# An antibody interface with a DUF6894 family protein

The starting design is an antibody Fv whose heavy chain (HC) and light chain (LC) sit across a strand and its adjoining loops on a DUF6894 family protein from an unclassified Methylobacterium. The target sequence may represent just one domain. All structures and binding effects described here come from computation, not experiment.

Target: MIHAFFNIRLDDAYLPERTGQLVRDAGEARAVARTIIRRLVVQHGGEPRLLNAVMAVTDADGASILDLSFFEALYVPVAAPERAGPARPPCR

Starting design: VH: QVQLKESGPGLVAPSQSLSITCTVSGFSVSRAYVNWVRQPPEKGLEWLGMIWQNGDTRYNSALKSRLSITKDNSKSQVFLKMNSLQTDDTARYYCAMTNARSLSEYWGQGTLVTVSA VL: NIMMTQSPSSLAVSAGEKVTMSCKSSQSLYLSLANINLLAWYQQKPGQSPKLLIYWGSTRASGVPDRFTGSGSGTDFTLTINSVQTEDLAVYYCHQSYSGRTFGGGTKLEIK

Here is the predicted structure of the unmutated complex.
Amino acid sequence: MIHAFFNIRLDDAYLPERTGQLVRDAGEARAVARTIIRRLVVQHGGEPRLLNAVMAVTDADGASILDLSFFEALYVPVAAPERAGPARPPCR
Amino acid sequence: QVQLKESGPGLVAPSQSLSITCTVSGFSVSRAYVNWVRQPPEKGLEWLGMIWQNGDTRYNSALKSRLSITKDNSKSQVFLKMNSLQTDDTARYYCAMTNARSLSEYWGQGTLVTVSA
Amino acid sequence: NIMMTQSPSSLAVSAGEKVTMSCKSSQSLYLSLANINLLAWYQQKPGQSPKLLIYWGSTRASGVPDRFTGSGSGTDFTLTINSVQTEDLAVYYCHQSYSGRTFGGGTKLEIK
């Protein structure tokens, strides 16, 4: 189990998540990140910069687990082929 | 104890390039983001750019064409390169590191770079 | 670019007095997503590197005495030092991280 934090990079600002949650691995972290991003866009749809935001998922010490762009989470299909999704994020 | 130290050339001729190394001890630079800031003598602070934990960079738009920020996590080093220096680039150059979890912020003492013919 | 204007450029007070200084931005720094203002205050004592005092408009950084208070919202921000100490001799800079990163011109605080 990893204690993961779902932080937001918005232009030059860093918005750390306070509580975090336990995930089994990076794959679950990515799924949780997508769920959070979708909720934030529904709740804050008036913030135009959200589409360019990145969710920076980190452990308790701030080390990167993965980065997920809001745009990709919203507009790029998840695991539409198996090779695109579940085990590996896009290069970069 | 977290410490940052900038190491640069001191004196640079006009039109040449500047390279400064920020060496971080006591904390992993992979768990932080780093800003570069300069201060001309007797003047205020100017942001140059930054590098995120994952290596993505952002730059001061007025200086972007002359700047490059990179890092080497294994050496705990962050690098600033600035091209085409002029005399008004004379300043003390700082690196500042922010812990991505706690938001604690640490500054080096800065290194003076003088641009003179 | 977001311009940051600080006033006054300098002031002098006696120890124990209350000090206020102003920072104004050319556009709002309020981020509704997090209900914060992306405004920070830095202290730079003579011969030293800058030190973060306040971030998100009003949150004190770790180890910063409670005599330092950040207030304001949107485009107008104030740093208040409720009872100035002799070690507070410094230049104070505001800083925005909303878009780009821009420092104000600074306010120099002297102790009589």

Numbering is sequential along each chain. Antibody residues carry HC or LC, and unprefixed residues belong to the target. The HC reaches Arg9, Asp12, Tyr14 and the loop around Gly62, while the LC meets Asp12, Leu15, His44 and Arg49. Each variant is built on, and compared with, the best design so far, called the incumbent.

## The Pro16 and His44 side

HC Leu103 rests against Pro16, and LC Leu33 against His44. What follows from HC L103T + LC L33V?

Prediction: Binding is reduced. LC Val33 still meets His44, but HC Thr103 only grazes Pro16. Shorter side chains may cover this surface less well.

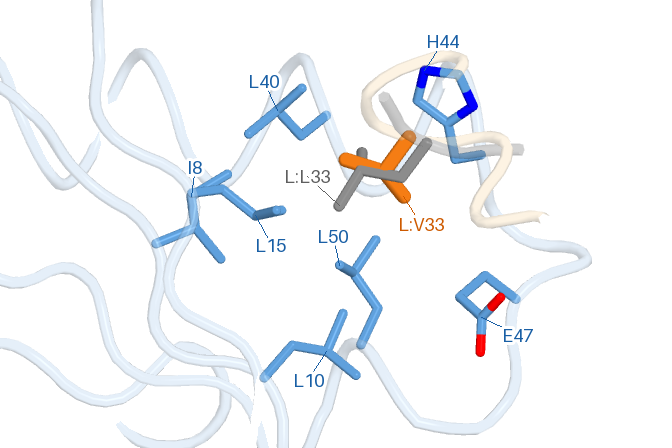
LC L33V near Leu15, Leu40 and His44, with the old side chain gray, the new one orange and target residues blue. Each close-up shows one of several predicted models, with close polar atoms joined by dashes; the description keeps to bonds found in a majority of the models.

HC Asp56 forms a salt bridge with Arg9. How does HC D56T + LC L33F fare, which also replaces the leucine at His44?

Prediction: Binding is essentially unchanged. The salt bridge disappears, as does the HC Asn54 hydrogen bond to Arg9, while LC Phe33 spreads across Ile8, Leu15, His44, Glu47 and Leu50. Broader packing may offset the polar losses.

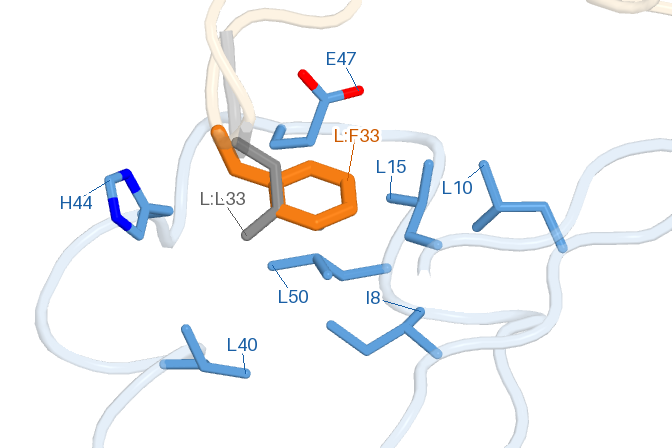
LC L33F among Ile8, Leu15, His44, Glu47 and Leu50.

LC Tyr98 lies against Arg49 and hydrogen-bonds to it through its own backbone. What does HC L103I + LC Y98H do there and at Pro16?

Prediction: The variant underperforms in silico. HC Ile103 keeps the Pro16 contact, and LC His98 trades packing against Arg49 for another hydrogen bond. HC Gln53 loses its bond to Tyr14. The smaller ring may support arginine less well.

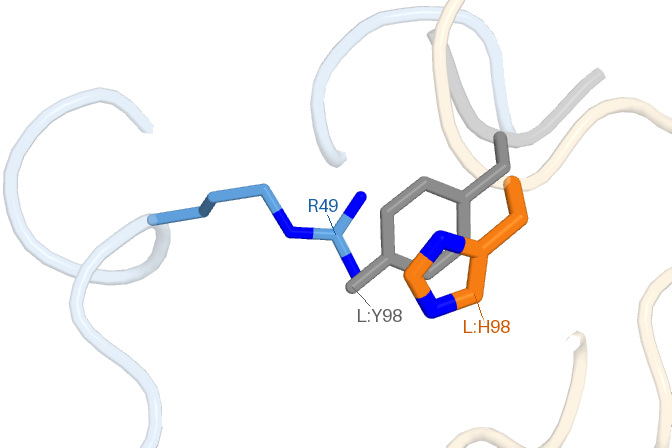
LC Y98H beside Arg49.

## Around Asp12 and Leu15

LC Ser97 skims Asp12 and Ala13, while LC Arg101 touches Asp12 and hydrogen-bonds to its backbone. What comes of LC S97N + R101Q?

Prediction: Binding is improved, and this variant becomes the incumbent. LC Asn97 settles against Asp12 and Ala13, and LC Gln101 keeps touching Asp12 without the hydrogen bond. HC Arg58 also packs closer to Asp12. A snugger fit may be responsible, though neither replacement is tested alone.

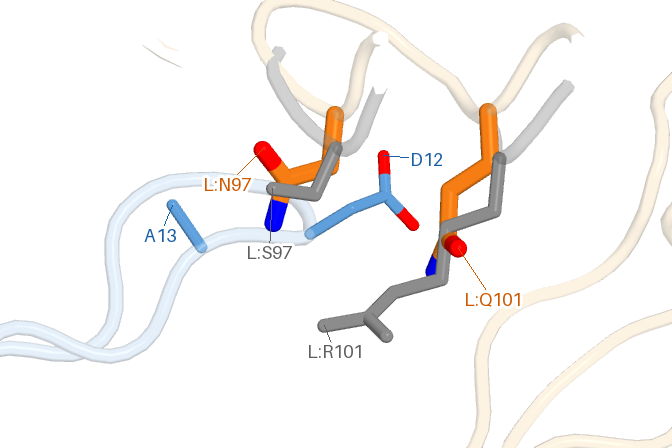
LC S97N + R101Q beside Asp12 and Ala13.

LC Leu31 contacts Leu10 and Leu15, and LC Asn97 contacts Asp12 and Ala13. Where does LC L31H + N97V lead?

Prediction: Affinity stays about level. LC Val97 keeps both partners, and LC His31 exchanges Leu15 for Glu47. New polar contacts with His44, Glu47 and Asp61 may balance the loss of LC Tyr98's hold on Arg49.

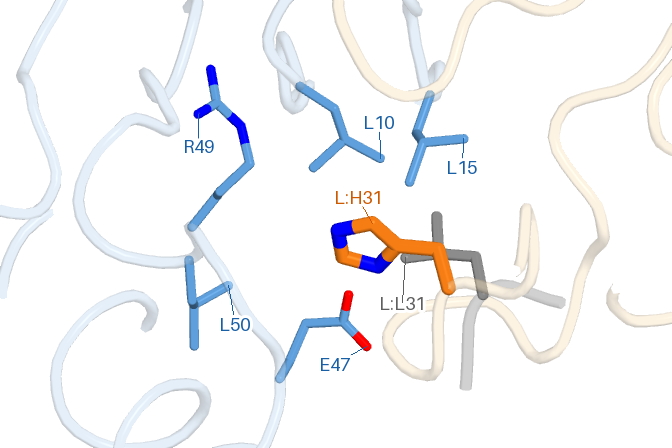
LC L31H near Leu10, Leu15 and Glu47.

LC Ala34 touches Leu15. What happens with LC A34R + N97T, which again replaces the asparagine at Asp12 and Ala13?

Prediction: The variant matches the incumbent. LC Arg34 hydrogen-bonds to the backbone of Leu15 and Pro16, while LC Thr97 gives up Ala13. The gain and loss may cancel.

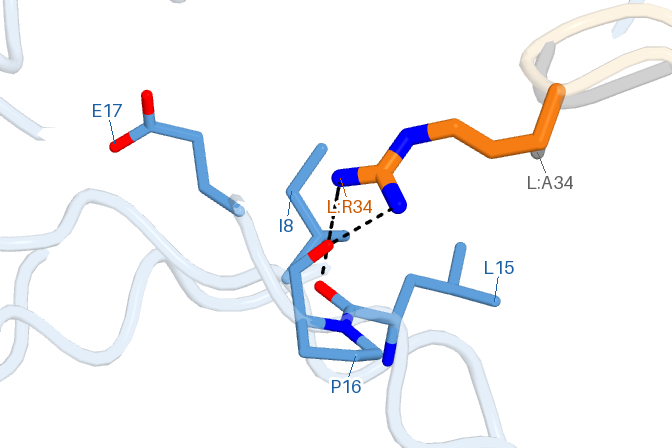
LC A34R beside Leu15 and Pro16.

LC Trp56 lies against Pro16. How does LC W56Y + N97W affect that contact and the one with Asp12 and Ala13?

Prediction: The pair is expected to reduce affinity. LC Tyr56 only brushes Tyr14 and Pro16, while LC Trp97 retains both neighbors. Proline may need the broader ring, or tryptophan may crowd the Asp12 loop.

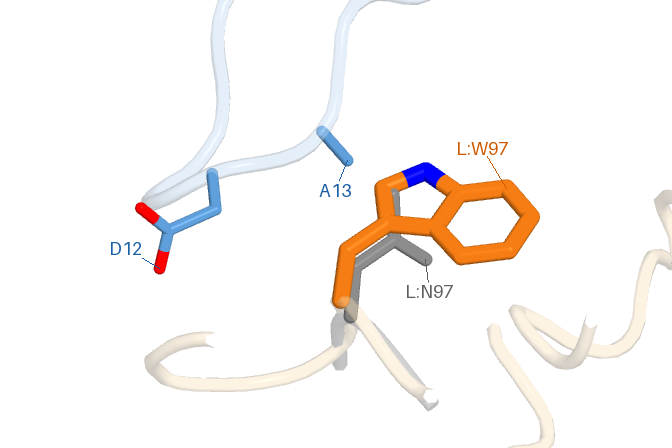
LC N97W beside Asp12 and Ala13.

## The surface around Tyr14

HC Ala100 touches Tyr14, and HC Leu103 touches Pro16. What is the effect of HC A100T + L103A?

Prediction: Binding is sharply reduced. HC Thr100 leaves Tyr14, HC Ala103 makes no lasting contact, and HC Arg101 loses Phe5. Nonpolar cover over Tyr14 and Pro16 appears important.

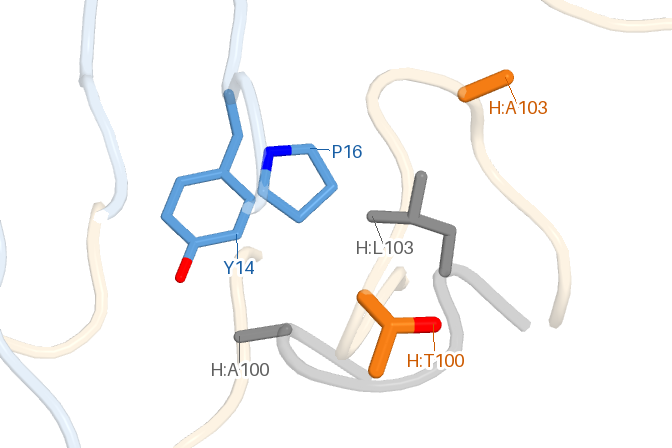
HC A100T + L103A near Tyr14 and Pro16.

With the alanines at Tyr14 and Leu15 still in place, what does HC A100V + LC A34R bring?

Prediction: This variant outperforms the incumbent in silico and replaces it. HC Val100 spans Tyr14 and Gly62, and LC Arg34 again bonds to the Leu15 and Pro16 backbone. HC Gln53 switches its hydrogen bond from Tyr14 to the Gly62 backbone, and HC Arg101 gains Ala60 and Asp61.

Valine resembles threonine in shape but lacks its hydroxyl, which may suit the aromatic neighbor. Arginine can reach exposed backbone carbonyls. Their separate contributions remain unresolved.

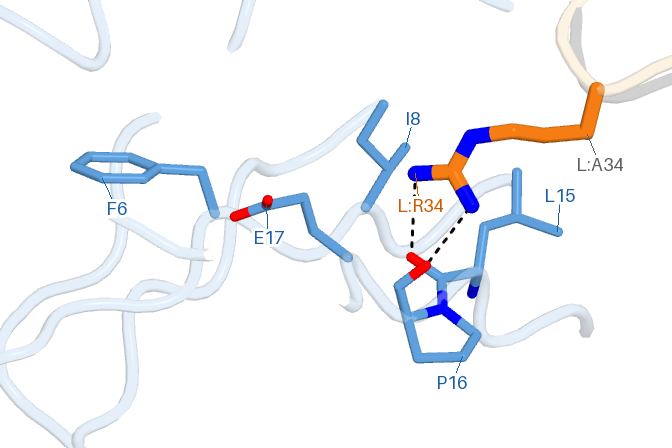
LC A34R near Leu15, Pro16 and Glu17.

## The rim and the strand it surrounds

LC Ser32 lightly brushes His44, as LC Ser99 does Asp12 and Arg49. Does LC S32Y + S99K change anything?

Prediction: Binding is much the same. Both larger side chains remain peripheral, probably facing mostly solvent, and LC Leu33 loses a contact with Leu40.

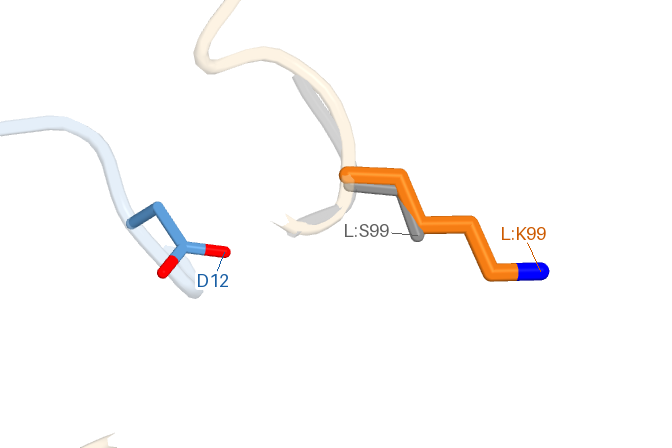
LC S99K near Asp12.

HC Arg58 forms a salt bridge with Asp12 and a hydrogen bond to the Asp11 backbone, while LC Leu31 contacts Leu10 and Leu15. How does HC R58I + LC L31P compare?

Prediction: The variant is predicted to bind far worse. No reliable arrangement of the complex emerges, so its contacts are unknown. Isoleucine cannot pair with an acid, and proline may distort the LC loop. Either could be responsible.

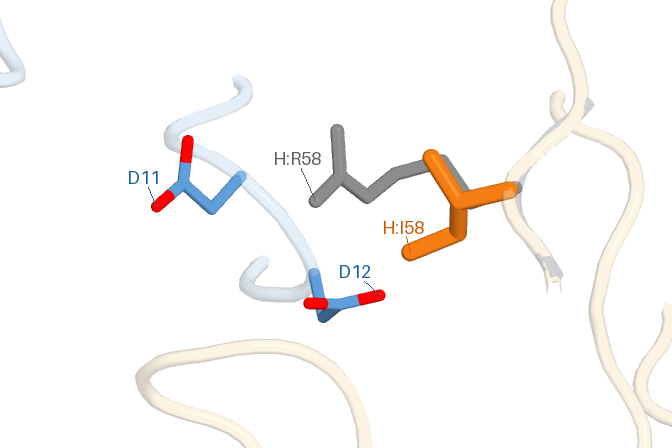
HC R58I near Asp11 and Asp12, with the variant overlaid on the earlier design's pose.

HC Arg31 bonds to the Asp61 backbone and touches Gly62 and Ala63, while LC Leu33 meets Leu40 and His44. What results from HC R31K + LC L33F?

Prediction: Affinity holds roughly steady. HC Lys31 stays against the loop without the hydrogen bond. LC Phe33 leaves Leu40 and covers Leu10, Leu15, His44, Glu47 and Leu50, so a wider footprint again brings no net gain.

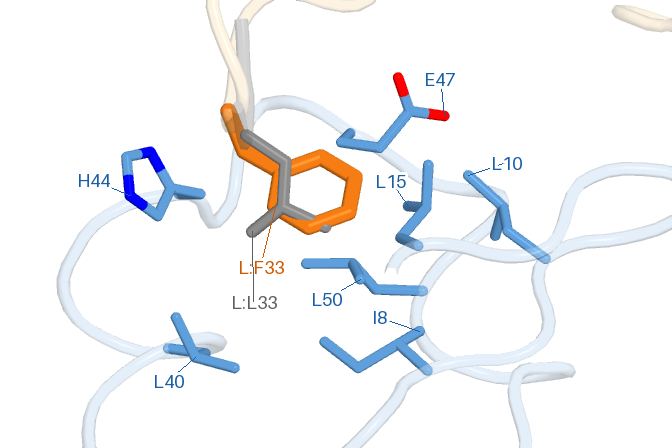
LC L33F among Leu10, Leu15, His44, Glu47 and Leu50.

LC Gly100 hydrogen-bonds to Asp12 through its own backbone. What about HC R31L + LC G100L, which also removes the arginine at Asp61?

Prediction: Binding is effectively unchanged. HC Leu31 keeps Gly62 and Ala63, although HC Arg58 loses its Asp11 hydrogen bond. LC Leu100 preserves the bond to Asp12, plausibly because that bond needs no particular side chain.

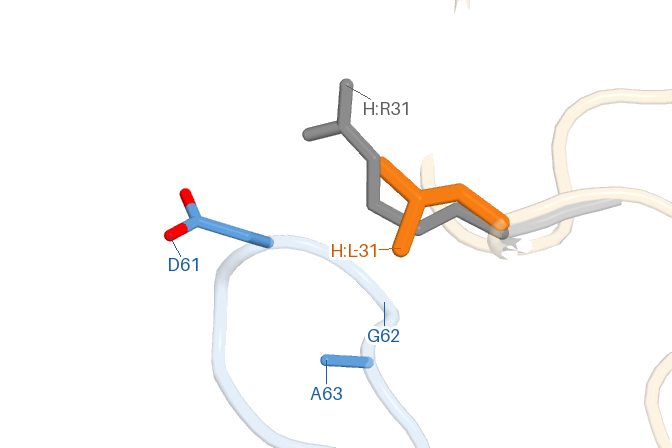
HC R31L beside Asp61, Gly62 and Ala63.

LC Leu33 contacts Leu40 and His44, and LC Tyr98 holds Arg49. How does LC L33R + Y98V fare?

Prediction: Affinity is expected to fall steeply. LC Arg33 retains both neighbors, but LC Val98 loses the backbone bond and scarcely reaches Arg49. HC Gln53 and HC Arg58 also lose hydrogen bonds. The missing ring may matter, as may a charge placed among leucines.

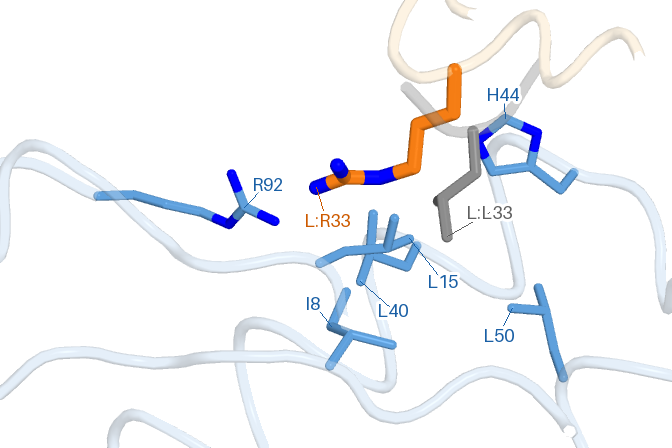
LC L33R near Leu40, His44 and Leu50.

HC Trp52 covers Arg9, Asp12, Ala13 and Tyr14, while HC Arg31 meets Asp61, Gly62 and Ala63. What does HC R31Y + W52L do?

Prediction: Binding is greatly reduced. HC Tyr31 remains against its loop, but HC Leu52 reaches only Arg9, and HC Gln53 and HC Asn54 each lose a hydrogen bond. Since other replacements of HC Arg31 are tolerated, losing the broad tryptophan ring is the likelier cause.

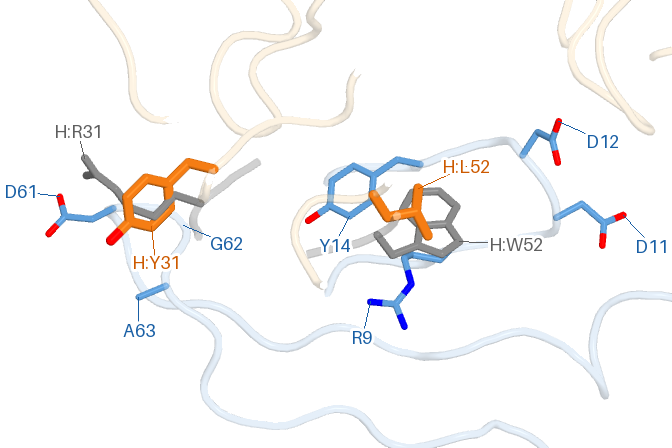
HC R31Y + W52L near Arg9, Asp12, Tyr14 and the Gly62 loop.

HC Ser30 has no persistent partner, and LC Ser32 just skims His44. What follows from HC S30T + LC S32K?

Prediction: The variant ties with the incumbent, which stays. HC Thr30 grazes Gly62 and LC Lys32 grazes His44, probably too lightly to matter. A few contacts lost elsewhere have little apparent effect.

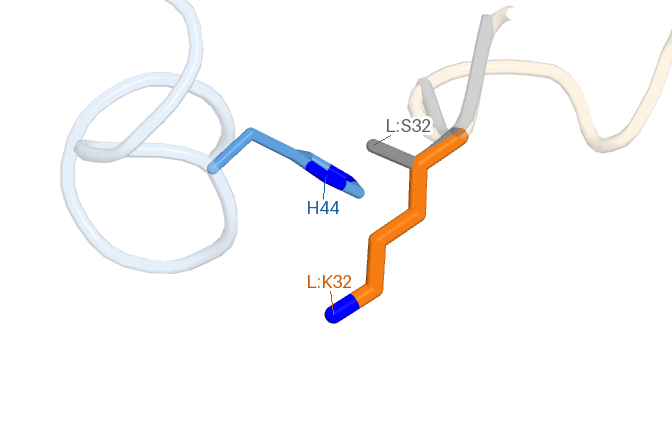
LC S32K near His44.

## The whole interface

The best design carries HC A100V and LC A34R + S97N + R101Q. It is predicted to bind far better than the starting design, with a confidently modelled interface.

Final design: VH: QVQLKESGPGLVAPSQSLSITCTVSGFSVSRAYVNWVRQPPEKGLEWLGMIWQNGDTRYNSALKSRLSITKDNSKSQVFLKMNSLQTDDTARYYCAMTNVRSLSEYWGQGTLVTVSA VL: NIMMTQSPSSLAVSAGEKVTMSCKSSQSLYLSLRNINLLAWYQQKPGQSPKLLIYWGSTRASGVPDRFTGSGSGTDFTLTINSVQTEDLAVYYCHQNYSGQTFGGGTKLEIK

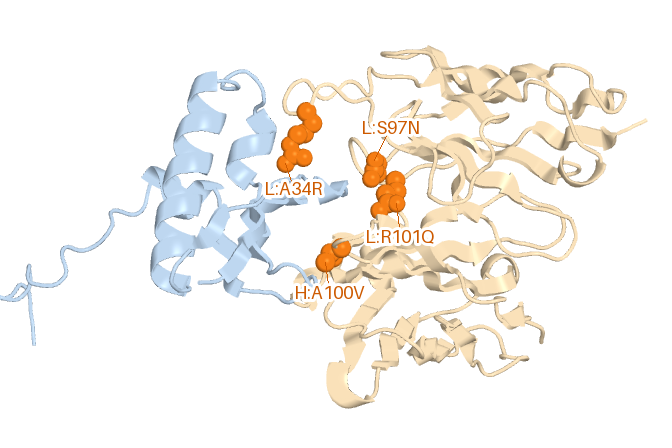
The final complex, with the target pale blue, the binder pale orange and side chains that differ from the start as orange spheres.

The predictions favor close coverage of the target from Arg9 to Pro16, though paired replacements make each positional preference an inference. Broad rings suit HC 52 over Arg9 and Tyr14, LC 56 against Pro16, and LC 98 against Arg49. Nonpolar side chains suit the Tyr14 and Pro16 surface, with valine at HC 100 and leucine at HC 103.

For polar contacts, the favored design uses HC Arg58 at Asp12, LC Arg34 at the Leu15 and Pro16 backbone, and neutral amides at LC 97 and LC 101 beside Asp12. HC 30, HC 31, LC 32 and LC 99 appear more permissive.

The computed results argue against shrinking the three rings, replacing HC Leu103, or removing HC Arg58 while putting proline at LC 31. Extra bulk at the rim brings no predicted gain.